Client: The target is an ASCH domain-containing protein from Bacteroidota, possibly just one domain of it. What is the binding site like?

Consultant: It is a surface assembled from strands, loops and parts of helices, with both polar and nonpolar side chains.

Client: Here is the target sequence: MTQITEYWTQFVNTVKDDSLSNLELSGSFHFGGIEDATSIAALVVDGVKTATGSLLWVFEAENNSVPSVGEYNIITDSENKPVCVIQTISLSVVPFDEVDAQFAFDCGEGDRTLESWREMYWEYIESECQRIEKTPDMKTPLVCEYFKVVYKKPLDKK

The starting design is an 85-residue helical minibinder: MLDLRRLKTFTDPREQELVLEEFGRLAEEFRRALGTGSSQSIRRAARKARRFLKELRLAVEDKGERAVAFYRRVQSLYMEKIIDV

In silico complex, binder last:
Amino acid sequence: MTQITEYWTQFVNTVKDDSLSNLELSGSFHFGGIEDATSIAALVVDGVKTATGSLLWVFEAENNSVPSVGEYNIITDSENKPVCVIQTISLSVVPFDEVDAQFAFDCGEGDRTLESWREMYWEYIESECQRIEKTPDMKTPLVCEYFKVVYKKPLDKK
Amino acid sequence: MLDLRRLKTFTDPREQELVLEEFGRLAEEFRRALGTGSSQSIRRAARKARRFLKELRLAVEDKGERAVAFYRRVQSLYMEKIIDV
Repeated sequence: MTQITEYWTQFVNTVKDDSLSNLELSGSFHFGGIEDATSIAALVVDGVKTATGSLLWVFEAENNSVPSVGEYNIITDSENKPVCVIQTISLSVVPFDEVDAQFAFDCGEGDRTLESWREMYWEYIESECQRIEKTPDMKTPLVCEYFKVVYKKPLDKK
Repeated sequence: MLDLRRLKTFTDPREQELVLEEFGRLAEEFRRALGTGSSQSIRRAARKARRFLKELRLAVEDKGERAVAFYRRVQSLYMEKIIDV
């Protein structure tokens, strides 16, 4: 059993609600590039980062679904070690120029300003649109996702 | 994409082969996403495979022990190829 599977089992063993006995892990991933993964995971654990955005058109181009409210994911660090379990709590589709300062602040990265967020996300949008052969504009739709940390105890040593 | 609702028993070797081939395509998509290093691509590919597994679970749950056993075989592959990488 890998560290990811062990961590999931560790979390599930703490859940007291019998209706949740069949919890399923959606997956594990890191935020940002691998070099930033540890620092961004710490922001998640500390409650600084509670939101993330992604380009809706990528889901459509890949014939894929957006995240589901209630899904569980494990956030990993730069060494692919589990750091915490998050649960998606809300999801909306918002045009790029209508994303507000509160969402940018809740994404928790950089200086947490809307201006910095727009610069970072526009670069992301342009890169993805080039790859999927679409042309973005200020109304380009983003999947705006909020999540909460539901478990952050370290993986038990064996 | 394979429509699991058109399968009848999940114990017929031909049906099982179709399911395993579809899962194999999803696992390959995930392996390619890992190669990109893109966290969002990795998350999306994993979700696609998980949704297939969930649909398979729903499709087999009233089809008897042999169908459920086949589902658990695919679930083990999902743990091996998607989660435990």

How are its variants judged?

Consultant: Structures and outcomes alike are computed predictions, with nothing measured in a lab. Each step mutates the running best and is compared with it.

Client: Step 1 changes the binder's R to K at position 43, in helix 2.

Consultant: The starting design has no reliable placement on the target, so R43 has no contacts to describe. Predicted affinity falls. The variant cannot be placed either, which leaves the cause open.

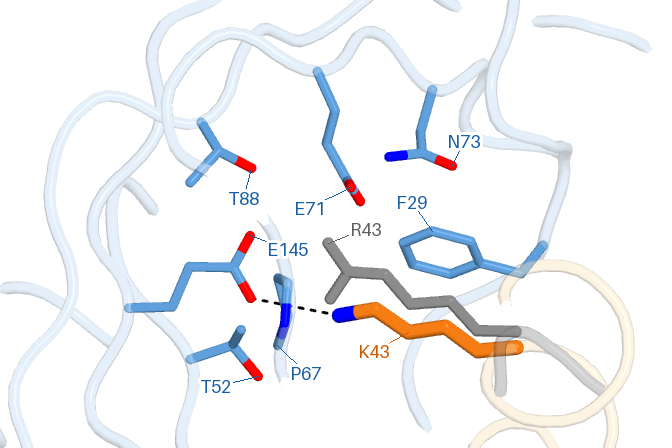
R to K at position 43, with the old side chain gray, the new one orange and target residues, including F29, E71 and E145, blue. Each close-up shows one of several predicted models, with close polar atoms joined by dashes; the description keeps to bonds found in a majority of the models.

Client: Step 2 combines R to M at position 43, R to F at position 47 and I to F at position 83.

Consultant: The arginines sit in helix 2 and the isoleucine in helix 3, all without known partners. The combination is predicted to weaken binding. Its placement is uncertain, and no single mutation can be blamed.

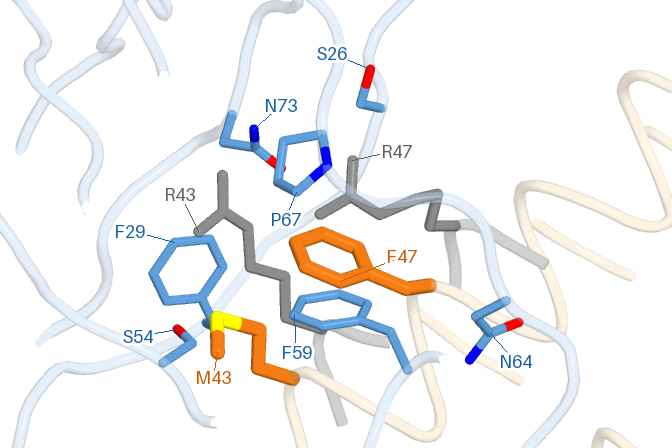
R to M at position 43 and R to F at position 47, with target F29, F59 and P67.

Client: What about step 3, E to A at position 17?

Consultant: E17 lies in helix 1, with no assignable contacts. Predicted affinity is essentially unchanged, and the binder still has no dependable orientation, so E17 stays.

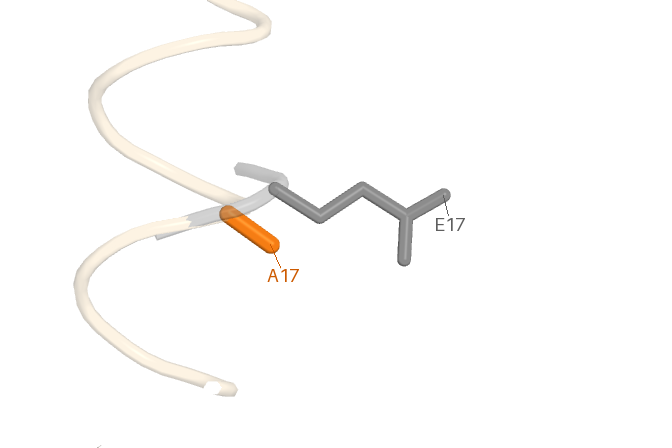
E to A at position 17, with no target residue close enough to draw.

Client: Step 4 makes R to F at position 43, K to T at position 48 and V to T at position 85.

Consultant: R43 and K48 belong to helix 2 and V85 to the terminal loop, their partners again unknown. The calculation disfavors the set, without a trustworthy structure to explain why. The starting design remains the running best.

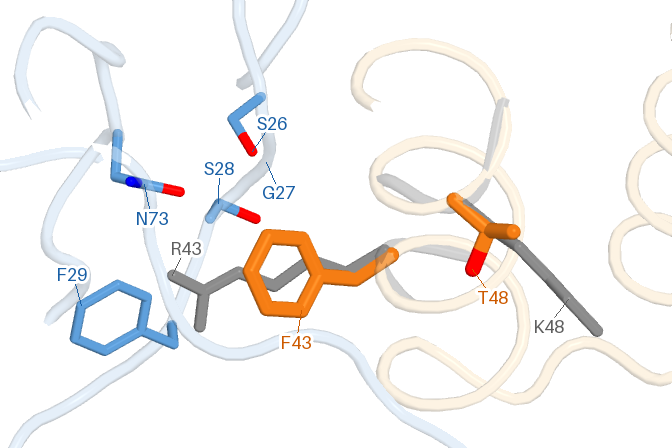
R to F at position 43 and K to T at position 48, with the old binder laid onto the new pose near target S26, F29 and N73.

Client: Step 5 is R to A at position 50.

Consultant: R50 is another helix 2 residue with undefined contacts. Predicted affinity rises sharply, making this the running best. The binder now has a credible placement, with A50 resting against target S26. A small side chain probably lets the helix approach where a long arginine cannot fit.

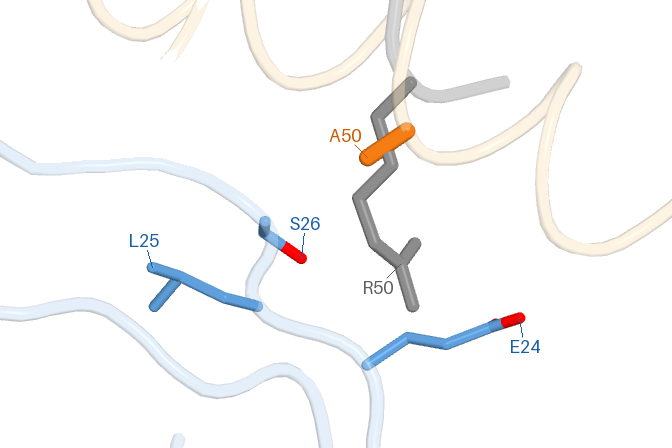
R to A at position 50, beside target E24, L25 and S26.

Client: And step 6, K to R at position 54?

Consultant: K54, in helix 2, only grazes target E24. The predicted effect is neutral, so lysine stays. R54 forms a salt bridge with E24, but binder R57 stops packing against that glutamate and binder Y71 loses its hydrogen bond to it. The gain and losses may cancel.

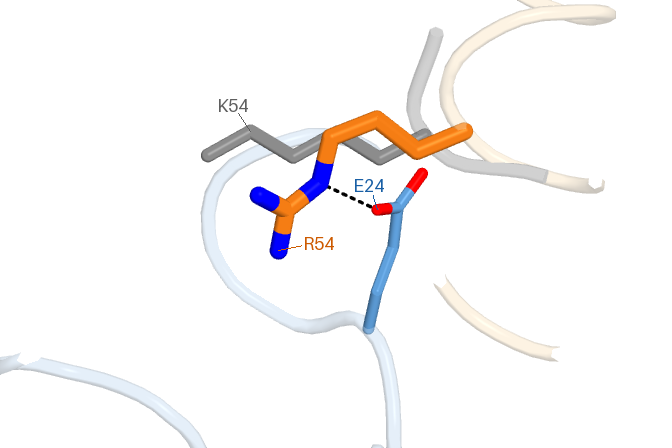
K to R at position 54, beside target E24.

Client: Step 7 changes S to Q at position 39.

Consultant: S39, early in helix 2, lies against target H30 and hydrogen-bonds to its backbone. The mutation is predicted to strengthen binding and is carried forward. Q39 keeps those contacts and also bonds to the H30 side chain, so its longer reach probably helps. Elsewhere, binder R47 gains a backbone hydrogen bond with target S26, while binder R44 and K48 lose contacts with target E62.

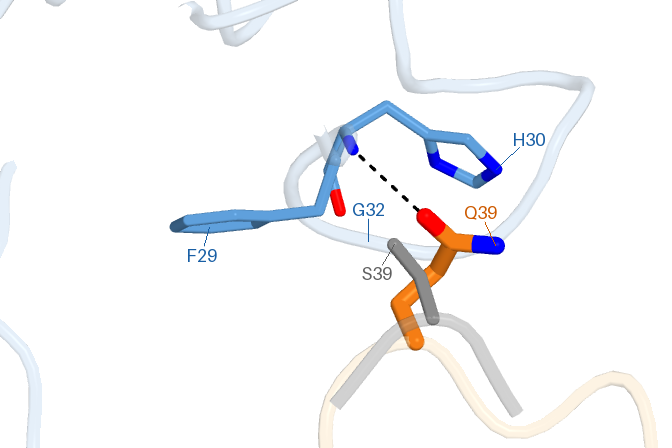
S to Q at position 39, with target F29, H30 and G32.

Client: Step 8 brings A to S at position 46, R to H at position 47 and R to K at position 57.

Consultant: All are in helix 2. A46 brushes target S26 and G27. R47, besides its backbone bond, packs against target V66, P67 and E71 and forms a salt bridge with E71. R57 lies against target N22 and E24, pairing with the latter's charge. The predicted effect is negative, and the set is dropped. S46 bonds to the S26 backbone and K57 keeps the E24 bridge, but H47 trades its salt bridge for hydrogen bonds. That lost charge pair may matter, though the step does not isolate it.

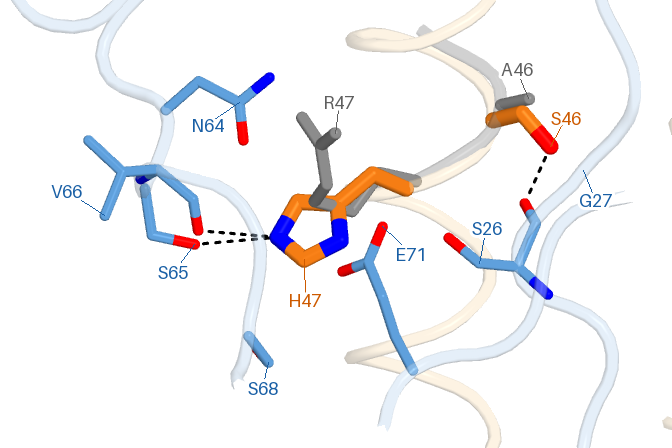
A to S at position 46 and R to H at position 47, with target S26, S65, V66 and E71.

Client: How does step 9, Y to F at position 78, fare?

Consultant: Y78, in helix 3, leans on target L25 and hydrogen-bonds to the backbone of L25 and S26. Predicted affinity falls steeply, and the binder can no longer be placed reliably. Phenylalanine lacks the hydroxyl, which seems to anchor this particular version of the design.

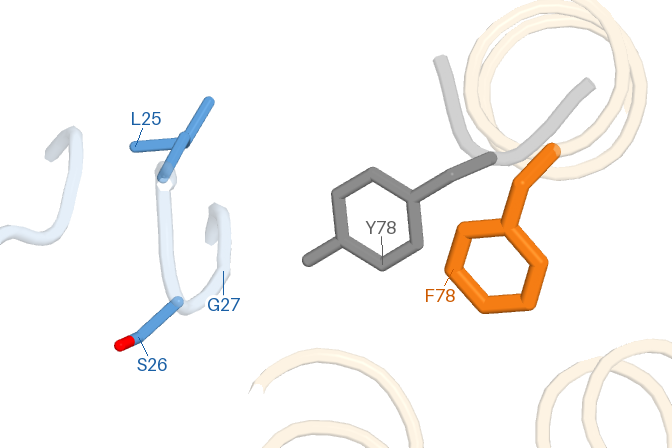
Y to F at position 78, with the variant laid onto the earlier design's pose near target L25, S26 and G27.

Client: Step 10 is R to Y at position 43.

Consultant: In the running best, R43 packs against target F29 and forms salt bridges with target E71 and E145. Tyrosine is strongly disfavored by the calculation, and the placement becomes uncertain. This acidic patch probably wants arginine's charge and, since lysine also lost ground earlier, its broad hydrogen-bonding tip.

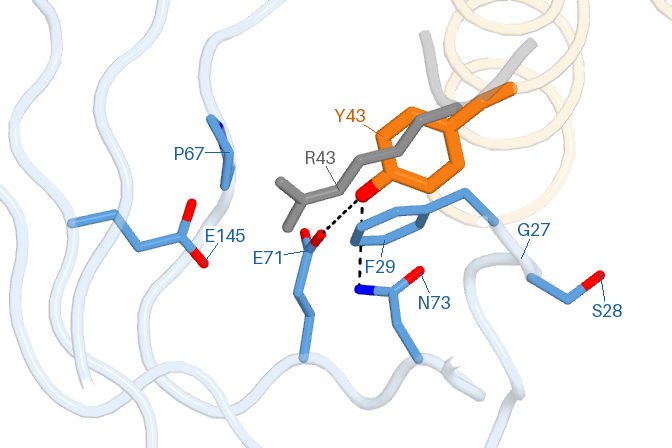
R to Y at position 43, with target F29, E71 and E145.

Client: Step 11 tries R to M at position 47.

Consultant: R47 lies along target V66 and P67 and pairs with E71. The mutation is predicted to weaken binding greatly. M47 keeps the packing and the backbone bond to target S26, and even reaches target F59, but it cannot form the salt bridge. Nonpolar contact apparently does not replace that interaction.

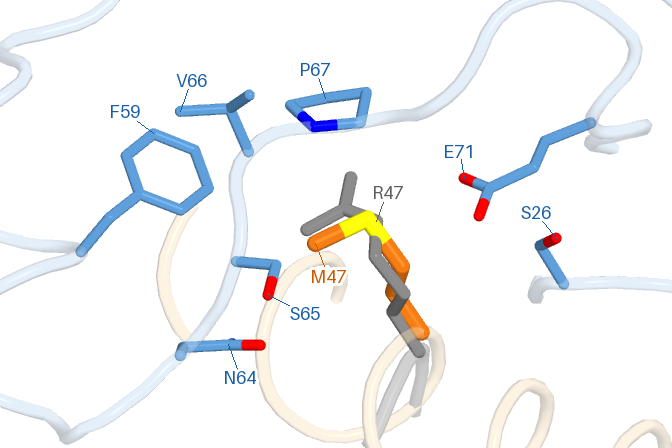
R to M at position 47, with target F59, V66, P67 and E71.

Client: And R to K at position 47, in step 12?

Consultant: The arginine starts with the same contacts. Predicted affinity falls a long way. K47 retains the E71 salt bridge and bonds to target S68, but loses the S26 bond and V66 packing, while binder R51 loses its hydrogen bonds to V66 and S68. Charge alone therefore seems insufficient, and arginine's shape probably counts too.

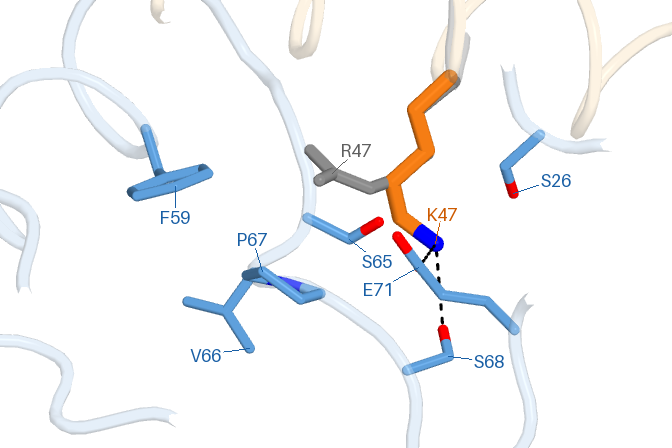
R to K at position 47, with target S65, P67, S68 and E71.

Client: Step 13 changes Y to T at position 78.

Consultant: Y78 holds the backbone of target L25 and S26. The predicted effect is strongly negative, with no dependable placement. Threonine has a hydroxyl, but is probably too short to carry it to that loop.

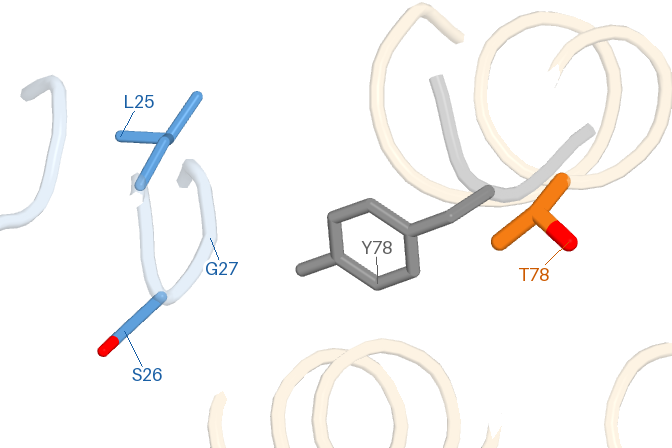
Y to T at position 78, with target L25, S26 and G27.

Client: What happens in step 14, Q to G at position 39?

Consultant: Q39 engages both the backbone and side chain of target H30. Glycine is disfavored by the calculation. It makes a backbone hydrogen bond with target G32, but the H30 contacts vanish, as do hydrogen bonds from binder R47 and R51. Losing H30 is a likely cause, and glycine may also loosen the helix.

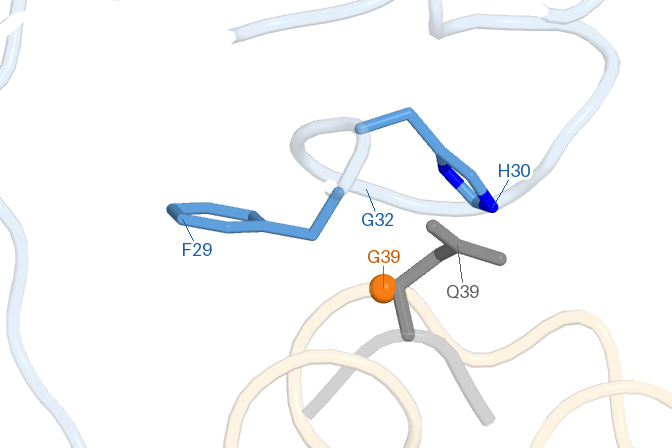
Q to G at position 39, with target F29, H30 and G32.

Client: Step 15 is K to Y at position 54.

Consultant: K54 now rests against target E24. Predicted affinity falls sharply, so the step 7 design is still the running best. Y54 also packs against E24, and the contacts do not explain the drop. Since arginine is tolerated here, a positive charge near that glutamate may be useful.

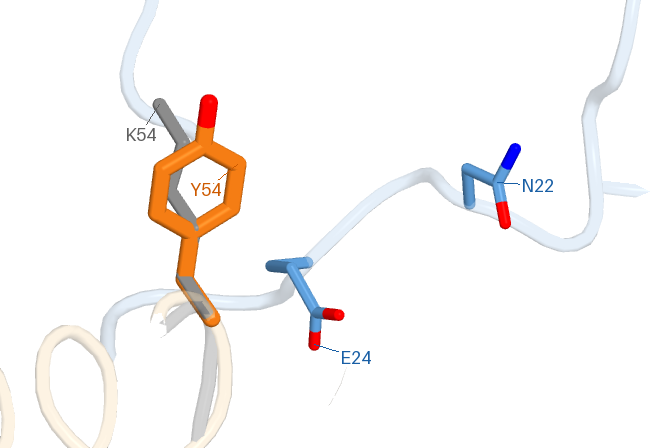
K to Y at position 54, with target N22 and E24.

Client: Step 16 combines A to Q at position 46, Y to Q at position 71 and Y to F at position 78.

Consultant: A46 makes only glancing contact with target S26 and G27. In helix 3, Y71 hydrogen-bonds to target E24, and Y78 to the backbone of target L25 and S26. The combination is favored by the calculation and becomes the running best. Q46 packs against G27 and bonds to the backbone of target S28, while Q71 has no lasting contact and F78 just skims L25 and S26. Binder M79 gains packing against L25, binder D84 engages target I4, and binder R47 gives up its S26 bond.

Phenylalanine at 78 is strongly disfavored alone, so its effect depends on context. The new contacts may replace the hydroxyl's anchoring, but no one mutation can take the credit.

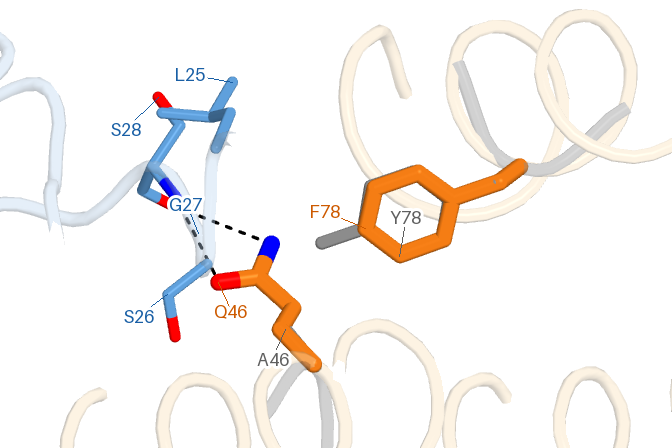
A to Q at position 46 and Y to F at position 78, with target L25, S26, G27 and S28.

Client: Step 17 makes R to H at position 47 by itself.

Consultant: Here R47 bonds to the backbone of target S65, packs against V66 and P67, and bridges to E71. Histidine is predicted to weaken binding substantially, so arginine stays. H47 touches P67 and hydrogen-bonds to E71, and new contacts elsewhere do not compensate. Being shorter and mostly neutral, it probably lacks both the reach and the charge.

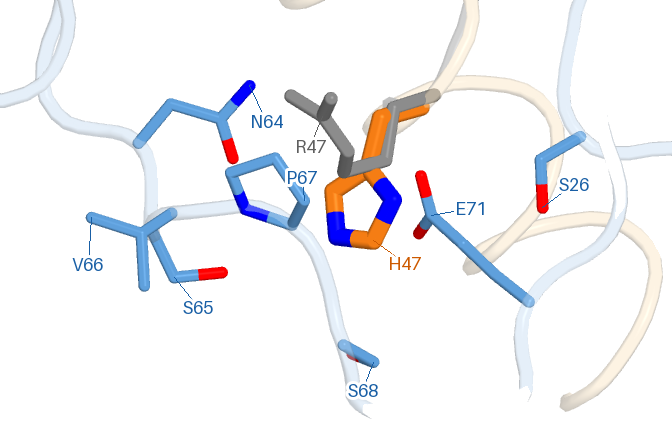
R to H at position 47, with target S65, V66, P67 and E71.

Client: Step 18 has Q to P at position 40, R to A at position 44 and Q to S at position 46.

Consultant: All sit in helix 2. Q40 lightly contacts target G53, S54 and Y124. R44 lies against target V58 and F59 and pairs with E62, though it is near the like charge of target R131. Q46 holds target G27 and S28. The predicted effect is large and negative, and none is kept. The binder shifts: P40 meets target S54, V58 and F59, A44 touches target N64, and S46 preserves the contacts at its position, but binder Q39 lets go of target H30. Proline may distort the helix, and losing the E62 bridge may add to the cost, but these effects cannot be separated.

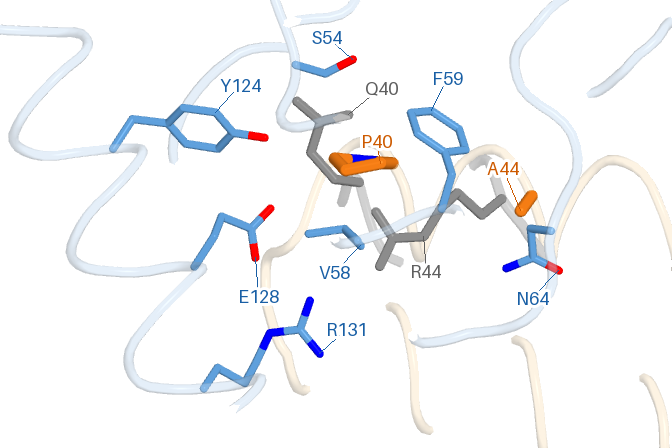
Q to P at position 40 and R to A at position 44, with target S54, V58, F59 and N64.

Client: Which design is best overall?

Consultant: The step 16 design, whose predicted affinity is far above that of the start. It carries Q39, Q46, A50, Q71 and F78.

Its sequence is: MLDLRRLKTFTDPREQELVLEEFGRLAEEFRRALGTGSQQSIRRAQRKAARFLKELRLAVEDKGERAVAFQRRVQSLFMEKIIDV

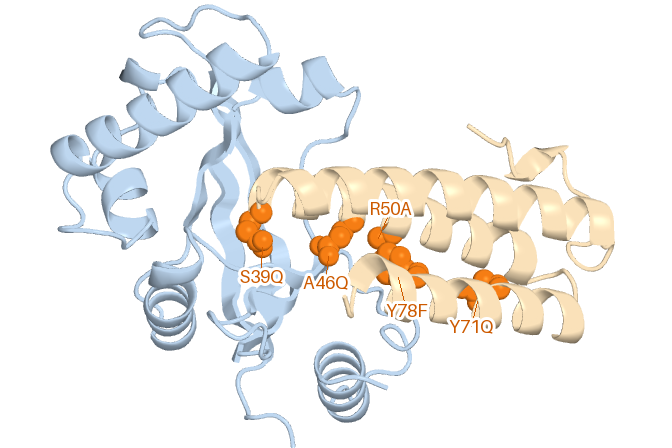
The whole final complex, with the target pale blue, the binder pale orange and the side chains that differ from the start as orange spheres.

Client: So what does this target want from a binder?

Consultant: The predictions favor an interface carried by helix 2, with positive side chains facing the target's glutamates. Binder R43 pairs with E71 and E145, R47 with E71, R44 with E62 and R57 with E24, while lysine or arginine suits position 54. They also favor a small residue at 50 against target S26 and glutamine at 39 against target H30. Binder Q46, reaching the target S28 backbone, is supported only together with Q71 and F78.

In the modelled complex, binder R51 hydrogen-bonds to the target loop around S65, nonpolar M79 and I83 cover target L25, and D84 bonds to the target's N-terminal residues, though no step tests these individually.

The predictions argue against replacing R43 or R47, even with lysine, and against arginine at 50, glycine at 39, tyrosine at 54, or removing Y78 without compensating changes.